A binder to this site on cystatin C, a cysteine protease inhibitor taken here from a percomorph fish, has to reconcile two kinds of chemistry. Exposed tryptophans and leucines, which favor cover from water, sit among arginines and lysines, which need water or polar partners. The run below explored that mixture with an antibody Fv, a script choosing the mutations. All the structures and binding effects described here were predicted by computer, with none measured at the bench.

The target sequence: RGGFQDADPNDERVKNALNFAVVQHNRASNDMYLSQVAQVVKVQTQVVSGIKYVITANMARSVCRKSEARELCEIPEHPYQCTFTVWSRPWLNQVQLLKETCPPTNNV

The starting Fv, numbered sequentially along each chain: VH: EVQLQESGPSLVKPSQTLSLTCSVTGDSDTDGSWNWIRKFPGNKLEYMGYIFDSGVKSYNPSLESRISITRDTSKNQYYLQLNSVTTEDTATYFCARGEDDFYLEYWGQGTTLTVSS VL: QAVVTQESALTTSPGETVTLTCRSSTGAIPPNGGANWVQEKPDHLFTGLIGGTSDRFPGVPARFSGSLIGDKAALTITGAQTEDEAIYFCALETKPGRVFGGGTKLTVL

This is the structural model for those sequences.
């Protein structure tokens, strides 16, 4: 079994995996406001059938509603730490969010 | 030790719905997949689909109109439903588990289904 | 769509090295593709051997190894034993999904 390796948060493939996870996170949330990545804390990858990304990021609730604008979303509240497990098989054009672990919040 | 046990009917009539259960013991909390495979007379294996504990799932396209894979994580049970069966669905059905997604590491003993009037 | 082809039967002797192959009709298997190898013994006793083309599962004897050879996935048994007599299936990841080969019956004489 391939081991996990640390990965560069600025790698385009990591950014794409994280963006996919954040879109899924916001779709599943009952919060009317978008959560955004405040900081990427750690990225690990594992070679499996494809690539598995385990991304730990500080998320922050923005002042933007999901239905409005996102480019000028500033003033994040206290961040909360989530870990996303994203599985990518590029030769099959498939990306899936396998797991999301976030602490409970008052806005659940 | 991960142990898997399939259960369900051994005989089903054409046009009925097959319902099978995979019961799991000894599993650790991982993010691997739960897989259903069937073996036809004549030694052909067909991968039917998977589900993760998160609910993420995918089906073999040839079965997509008839298949449903679901789970009850509180009971460590995983379910296969196959609608509108025909004699061509006669097979031995297996569930299989891997600790890392698509790996087919652990298999149940299989349960044989005959579709006959 | 995709057809996965394996040798139908191979015969080897105890102590010999034998290689089973697995080919997709749709082309070469990616380096980190999802070739799985499973062993079937009598009474539908399936045991996983290898996933991810080369990852041997815990408890699988070290004589089993997985690799890519050219455009095919390969299972090599280095120093075959009589208990290795079984049917070996590979499964490959294809666009429509995971597809099993027809299985190779390995006889150890």
């Amino acid at each position: 079994r391939g081991g996990f390796q640390d990965a560069d948060p600025n790698d385009e493939r990591v950014k794409n995996a994280l963006n996919f996870a954040v879109v899924q996170h916001n779709r599943a949330s009952n919060d009317m406001y978008l959560s955004q990545v405040a900081q990427v804390v750690k990225v690990q990858t594992q070679v499996v059938s494809g690539i598995k990304y385990v991304i730990t990021a500080n998320m922050a609730r923005s002042v933007c509603r999901k239905s409005e604008a996102r480019e000028l979303c500033e003033i994040p509240e206290h961040p909360y730490q989530c870990t996303f497990t994203v599985w990518s098989r590029p030769w099959l054009n498939q990306v899936q969010l396998l797991k999301e672990t976030c602490p409970p919040t008052n806005n659940v | 030790e991960v142990q898997l046990q399939e259960s369900g009917p051994s005989l089903v009539k054409p046009s009925q719905t097959l319902s099978l259960t995979c019961s799991v013991t000894g599993d650790s909390d991982t993010d691997g997949s739960w897989n259903w495979i069937r073996k036809f007379p004549g030694n052909k294996l067909e991968y039917m689909g998977y589900i993760f504990d998160s609910g993420v799932k995918s089906y073999n396209p040839s079965l997509e109109s008839r298949i449903s894979i679901t789970r009850d994580t509180s009971k460590n049970q995983y379910y296969l439903q196959l609608n509108s069966v025909t004699t061509e669905d006669t097979a031995t059905y297996f569930c299989a588990r891997g600790e890392d997604d698509f790996y087919l590491e652990y298999w149940g003993q299989g349960t044989t289904l005959t579709v006959s009037s | 769509q995709a057809v996965v082809t394996q040798e139908s039967a191979l015969t080897t002797s105890p102590g010999e090295t034998v290689t089973l192959t697995c080919r997709s009709s749709t082309g070469a298997i990616p380096p980190n593709g999802g070739a799985n190898w499973v062993q079937e013994k009598p009474d539908h006793l399936f045991t996983g051997l290898i996933g991810g083309t080369s990852d041997r599962f815990p408890g699988v004897p070290a004589r089993f190894s997985g690799s890519l050879i050219g455009d095919k996935a390969a299972l090599t048994i280095t120093g075959a034993q009589t208990e290795d007599e079984a049917i070996y299936f590979c499964a490959l990841e294809t666009k429509p999904g995971r597809v099993f080969g027809g299985g190779t019956k390995l006889t150890v004489l």

In the starting model, the heavy chain lay against the target's Trp87, Gln96 and Leu98, while the light chain met Arg89, Trp91 and Leu92. Both reached the target's Arg1. Each trial was built on and compared with the best design so far, called the reference.

Trial 1 made heavy-chain Asp31→Arg + Ser54→Arg + Glu105→Arg. Asp31 had grazed the target's Lys52 and Lys99, Ser54 had hydrogen-bonded to the Leu98 backbone, and Glu105 had formed a salt bridge with Arg1. The variant came out behind in the prediction and could not be reliably placed on the target. Adding positive charge opposite lysines and an arginine probably caused repulsion.

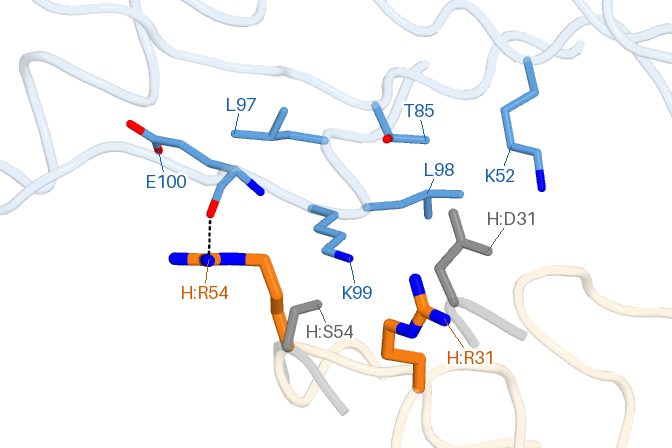
Heavy-chain Ser54→Arg and Asp31→Arg near the target's Lys52, Leu98 and Lys99, with old side chains gray, new ones orange and target residues blue. Throughout, dashed lines are the polar contacts of just the one model drawn; the text counts only contacts that most of the models share.

Trial 2 tested light-chain Pro30→Gln + Gly33→Asn + Glu93→Gln. Pro30 had rested on the target's Trp91, Gly33 had skimmed Val48, Ser49 and Trp91, and Glu93 had paired with Arg89. This design badly underperformed in silico, with no dependable binding geometry. Neutralizing the partner of Arg89 may have contributed, as may reshaping CDR-L1.

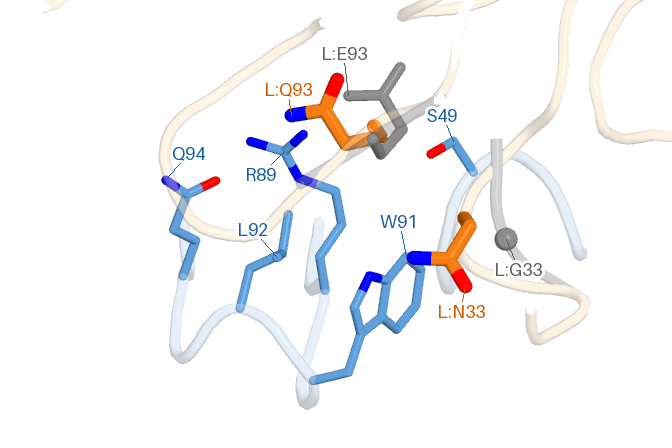
Light-chain Glu93→Gln and Gly33→Asn, overlaid on the earlier pose, near the target's Ser49, Arg89 and Trp91.

In trial 3, the mutations were heavy-chain Phe52→Trp + light-chain Arg98→Trp. Phe52 had leaned on the target's Leu98, while Arg98 had made no lasting contact. The pair came out far ahead in the prediction and became the reference. Heavy-chain Trp52 spanned the target's Lys52, Trp87 and Leu98, and light-chain Trp98 touched Ser49. The broad rings plausibly buried more surface, and removing an arginine may also have suited this basic site.

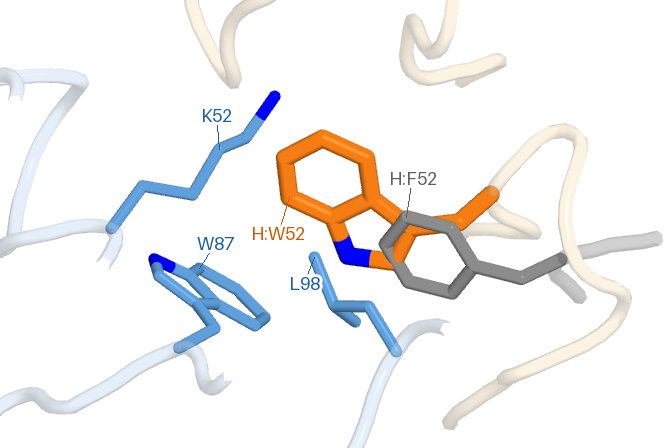
Heavy-chain Phe52→Trp beside the target's Lys52, Trp87 and Leu98.

Trial 4 combined heavy-chain Trp34→Thr + Ser54→Tyr + Asp100→Tyr. Trp34 had no steady contact, Ser54 had touched the target's Leu98 and bonded to its backbone, and Asp100 had hydrogen-bonded to Gln46 and, through its own backbone, to Lys52. The result outperformed the reference in silico and replaced it. Tyr54 lay against Leu98 and Lys99 and hydrogen-bonded to Lys52, Tyr100 kept the backbone bond, and Thr34 stayed clear of the target. Tyrosine seems apt at position 54, offering a ring for the hydrocarbon surfaces and a hydroxyl for a lysine's tip.

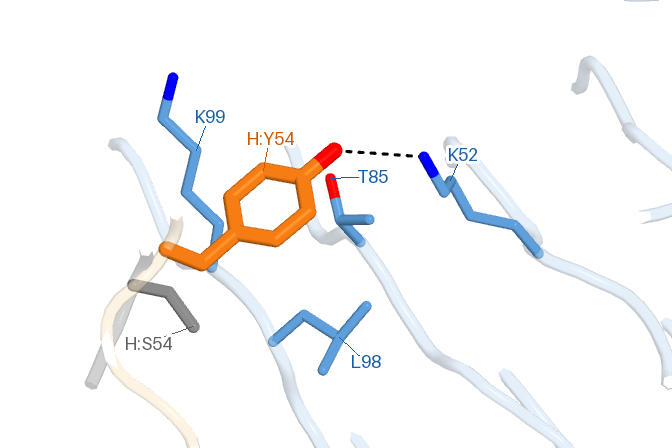
Heavy-chain Ser54→Tyr among the target's Lys52, Leu98 and Lys99.

Next, trial 5 introduced heavy-chain Trp52→Phe + light-chain Pro30→Ala. The tryptophan had been covering the target's Trp87 and Leu98, and the proline Trp91. In the prediction, the variant came out far behind. Both replacements kept those partners, but nearby heavy-chain residues lost a contact with Trp87 and hydrogen bonds to Val48 and Ser49. A smaller ring or a more flexible CDR-L1 may have loosened the surrounding fit.

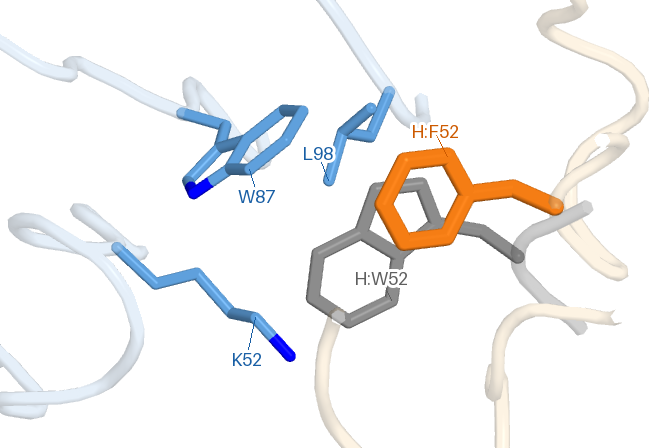
Heavy-chain Trp52→Phe near the target's Lys52, Trp87 and Leu98.

Trial 6 tried heavy-chain Val56→Ser + Tyr103→Trp. Val56 had sat against the target's Leu98, and Tyr103 had touched Arg1, Val48 and Ser49, bonding to the last one's backbone. This combination underperformed in silico. Ser56 traded its nonpolar contact for a hydrogen bond to the Leu97 backbone, and Trp103 only brushed Val48 and Ser49. Light-chain contacts with Arg1 also disappeared, suggesting that the bulkier ring fitted poorly, though uncovering Leu98 could also have mattered.

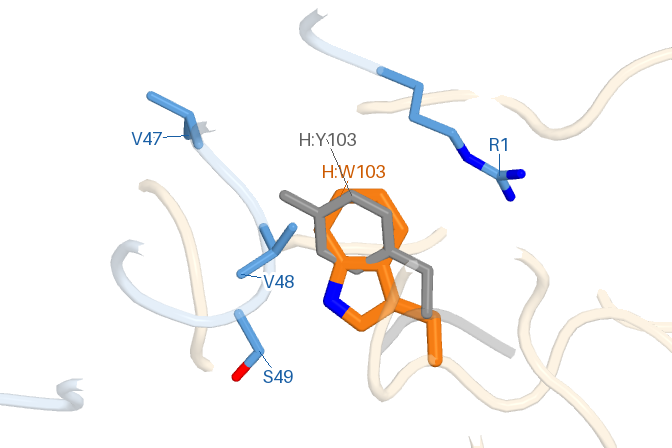
Heavy-chain Tyr103→Trp near the target's Arg1, Val48 and Ser49.

Trial 7 brought together heavy-chain Tyr54→His + Tyr103→Phe + light-chain Lys95→Asp. The tyrosines had hydrogen-bonded to the target's Lys52 and Ser49, respectively, while Lys95 had touched Leu92 and bonded to Arg89 through its own backbone. The design came out far behind in the prediction. No trustworthy pose emerged, so blaming the lost hydroxyls or the reversed charge would be guesswork.

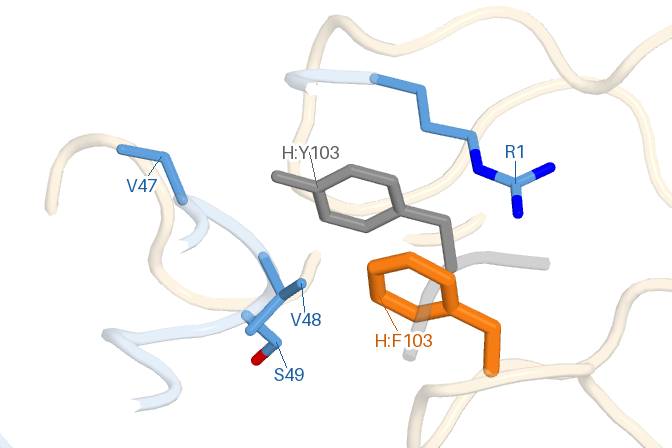
Heavy-chain Tyr103→Phe with the target's Arg1, Val48 and Ser49.

For trial 8, the mutations were heavy-chain Asp101→Tyr + light-chain Phe57→Lys. Asp101 had formed a salt bridge with the target's Arg1 and touched Val48, and Phe57 had lain against Arg1. The variant underperformed by a wide margin in silico, and its placement was uncertain. Removing an acid and adding a base near the same arginine was probably unfavorable.

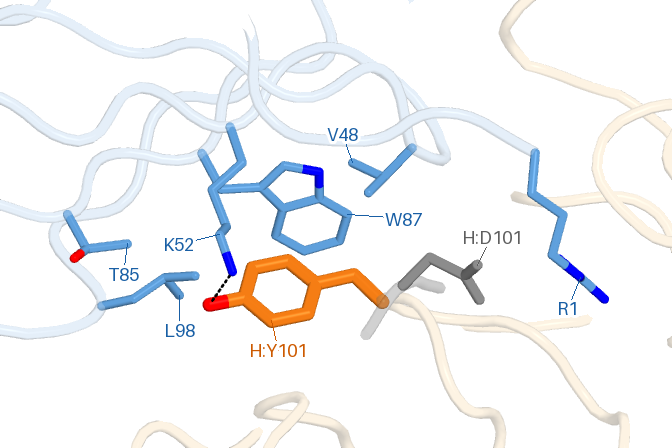
Heavy-chain Asp101→Tyr with target residues including Arg1, Val48 and Trp87.

Trial 9 paired heavy-chain Tyr103→Val + light-chain Lys95→Thr. Tyr103 had contacted the target's Arg1, Val48 and Ser49, and Lys95 had contacted Leu92 and Arg89. This design came out ahead in the prediction and was carried forward as the reference. Val103 hardly reached Arg1, and Thr95 kept only the backbone bond to Arg89, but their neighbors rearranged. Heavy-chain Asp101 settled against Arg1 and bonded to the Ser49 backbone, while light-chain Asp55 took up a salt bridge with Arg1 as heavy-chain Glu105 lost its own. The small valine may have made room for this, and shedding a positive charge near Arg89 may also have helped.

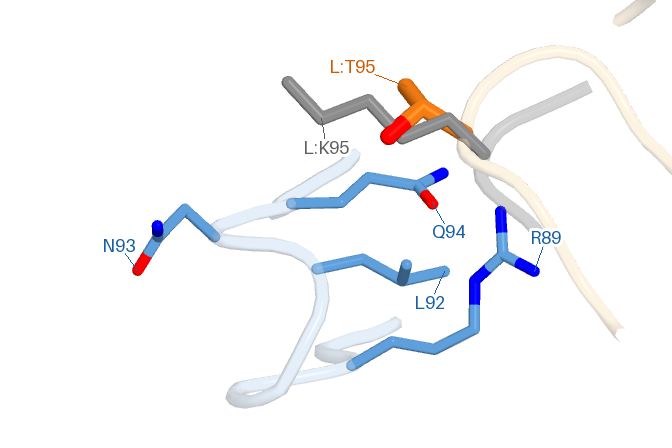
Light-chain Lys95→Thr near the target's Arg89, Leu92 and Gln94.

Trial 10 examined heavy-chain Val56→Phe + Asp101→Ser. Val56 had touched the target's Leu98, while Asp101 had engaged Arg1, Val48 and Ser49. In silico, the pair heavily underperformed. Ser101 retained Val48 and Ser49 but let go of Arg1, and light-chain Asp55 lost its salt bridge too, although heavy-chain Glu105 regained one. Phe56 spread onto Gln96, which lost its hydrogen bond with heavy-chain Tyr50. Either the missing charge or crowding by the ring could explain the decline.

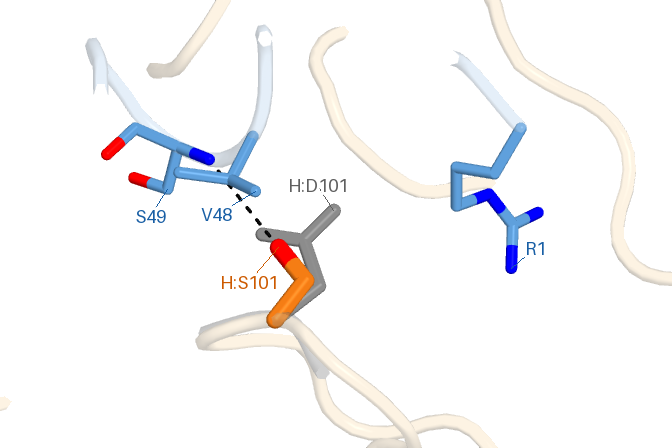
Heavy-chain Asp101→Ser beside the target's Arg1, Val48 and Ser49.

Trial 11 turned to light-chain Asn32→His + Thr95→Asn. Asn32 had rested against the target's Trp91, and Thr95 had made its backbone bond to Arg89. The variant came out about level in the prediction, and the reference stayed. His32 had no stable contact, whereas Asn95 preserved the Arg89 bond and added one to the Leu92 backbone. The loss and gain may have canceled, or both may have been minor.

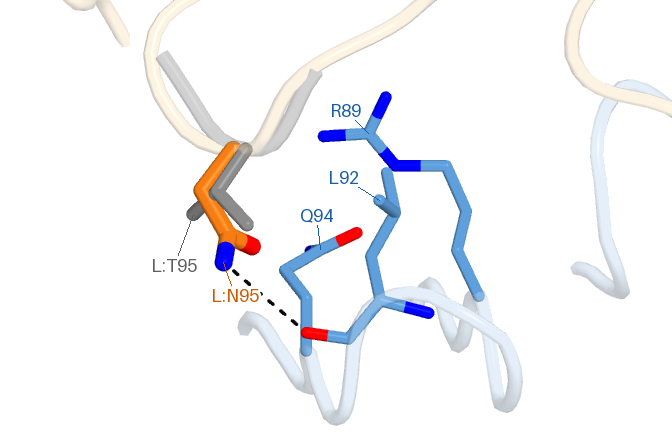
Light-chain Thr95→Asn near the target's Arg89, Leu92 and Gln94.

In trial 12 came heavy-chain Asp101→Gly + Val103→Phe. The aspartate had held the target's Arg1, Val48 and Ser49, while the valine had just skimmed Arg1. The prediction put this design far behind. Gly101 and Phe103 made only glancing contacts around Val48, and the salt bridge from light-chain Asp55 vanished again. Heavy-chain contacts with the target's Lys52 also shifted. The result fitted a need for an acid at position 101, although the new ring may share responsibility.

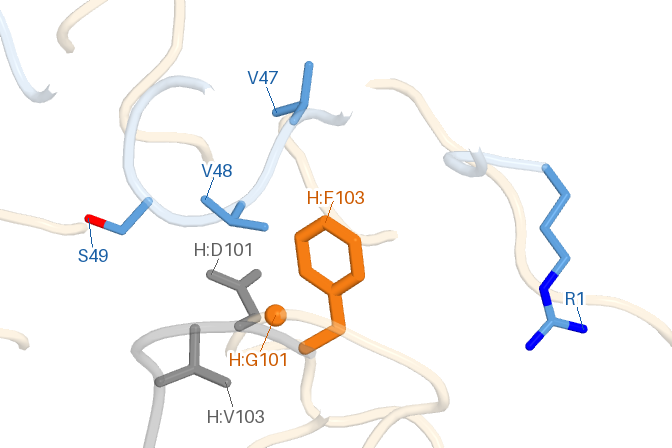
Heavy-chain Asp101→Gly and Val103→Phe near the target's Arg1, Val47, Val48 and Ser49.

Trial 13 made heavy-chain Tyr54→Phe + light-chain Gly51→Leu + Thr95→Leu. Tyr54 had bonded to the target's Lys52 and covered Leu98 and Lys99, Gly51 had grazed Arg1, and Thr95 had bonded to Arg89. The variant underperformed in silico. Phe54 kept the cover and added Thr85, Leu95 met Leu92 and Gln94, and Leu51 found no steady partner. However, the hydrogen bond to Lys52, backbone bonds to Arg89 and the salt bridge from light-chain Asp55 were lost. The extra nonpolar contact apparently did not make up for them.

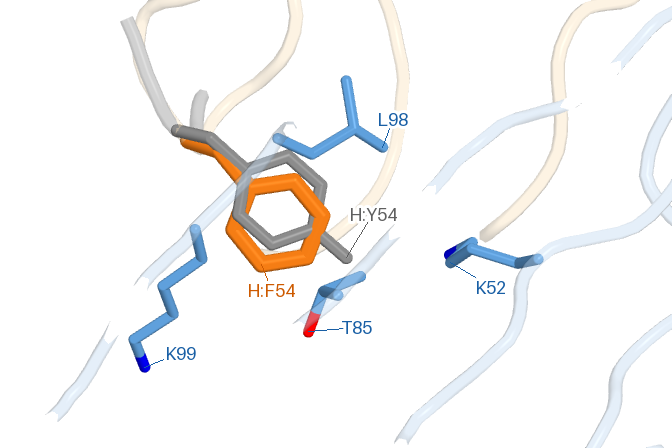
Heavy-chain Tyr54→Phe among the target's Lys52, Thr85, Leu98 and Lys99.

Trial 14 tested heavy-chain Tyr54→Ser + light-chain Glu93→Tyr. Tyr54 had sat among the target's Lys52, Leu98 and Lys99, while Glu93 had hydrogen-bonded to Ser49 and formed a salt bridge with Arg89. The design came out far behind in the prediction, without a convincing pose. As in trial 2, Arg89 was deprived of its acidic partner, a plausible cause that neither trial isolated.

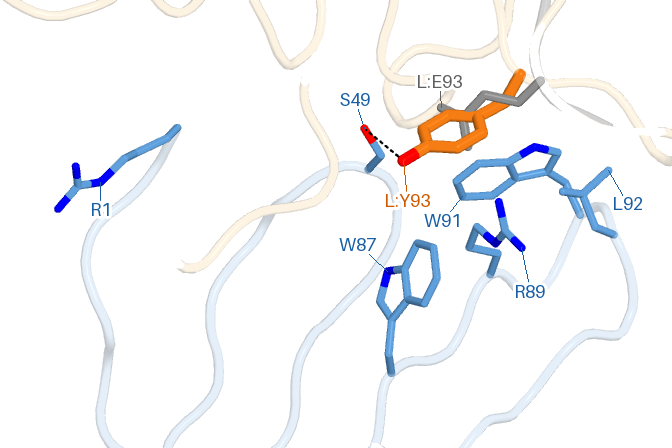
Light-chain Glu93→Tyr near the target's Ser49, Arg89 and Trp91.

Trial 15 applied light-chain Asp55→Asn + Gly97→Ser. Asp55 had paired with the target's Arg1, and Gly97 had lightly touched Arg89. This variant underperformed severely in silico. The pose shifted, leaving Asn55 just within reach of Gly3 and Ser97 without a steady contact, while heavy-chain links to Lys52, Gln96 and Leu98 were lost. Asparagine resembles aspartate in shape, so charge may have held the orientation, though replacing glycine could also have distorted CDR-L3.

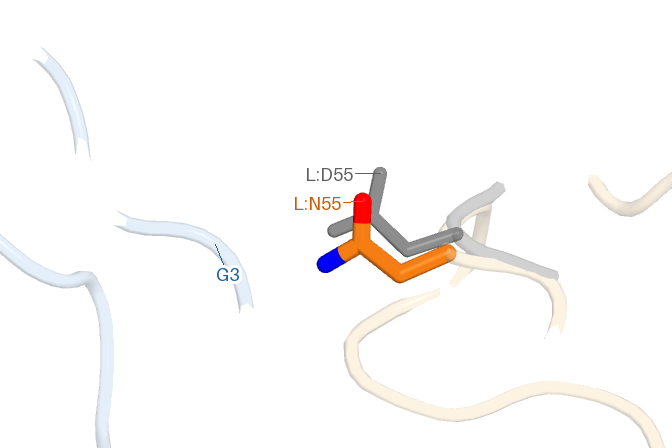
Light-chain Asp55→Asn near the target's Gly3, with the old binder overlaid on the new pose.

Trial 16 made the reversions heavy-chain Tyr54→Ser + Tyr100→Asp. Both tyrosines had hydrogen-bonded to the target's Lys52, Tyr100 through its backbone, and Tyr54 had also covered Leu98 and Lys99. The pair came out behind in the prediction. Asp100 kept the backbone bond, while Ser54 touched Lys99 and bonded to the Leu98 backbone but missed Lys52. Since Thr34 remained, this supports a role for at least one tyrosine from trial 4, with the contacts pointing toward Tyr54.

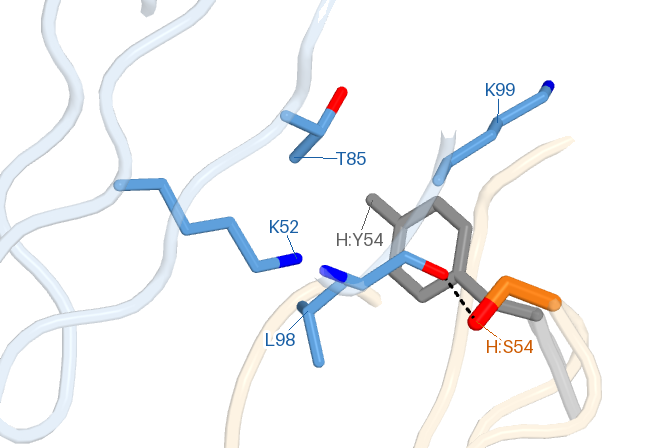
Heavy-chain Tyr54→Ser near the target's Lys52, Leu98 and Lys99.

The best design overall was that of trial 9, which far outperformed the start in silico and had a confidently modelled interface. It carried heavy-chain Trp34→Thr + Phe52→Trp + Ser54→Tyr + Asp100→Tyr + Tyr103→Val and light-chain Lys95→Thr + Arg98→Trp.

Its sequence: VH: EVQLQESGPSLVKPSQTLSLTCSVTGDSDTDGSTNWIRKFPGNKLEYMGYIWDYGVKSYNPSLESRISITRDTSKNQYYLQLNSVTTEDTATYFCARGEYDFVLEYWGQGTTLTVSS VL: QAVVTQESALTTSPGETVTLTCRSSTGAIPPNGGANWVQEKPDHLFTGLIGGTSDRFPGVPARFSGSLIGDKAALTITGAQTEDEAIYFCALETTPGWVFGGGTKLTVL

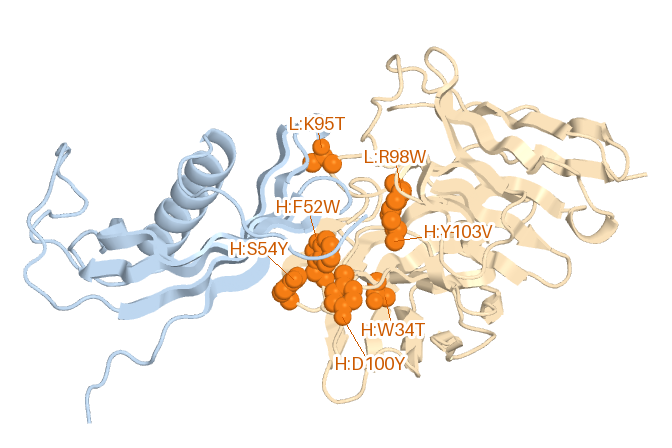
The final complex, with the target pale blue, the binder pale orange and side chains that differ from the start as orange spheres.

Because mutations always came in groups, the preferences at individual positions remain inferences. The predictions favor aromatic cover over the target's Trp87 and Leu98, supplied by heavy-chain Trp52, Tyr54 and Phe102 with Val56 alongside. Heavy-chain Tyr54 and the Tyr100 backbone also hydrogen-bond to the target's Lys52, and Tyr50 to Gln96, while light-chain Pro30 lies against Trp91.

The predictions also favor acids facing the target's arginines: heavy-chain Asp101 and light-chain Asp55 for Arg1, and light-chain Glu93 for Arg89. A compact side chain appears to suit heavy-chain position 103, and a neutral polar one light-chain position 95, where the backbone binds Arg89. They argue against removing those acids, adding positive charge opposite this basic surface, or trading hydrogen bonds and salt bridges for more nonpolar bulk.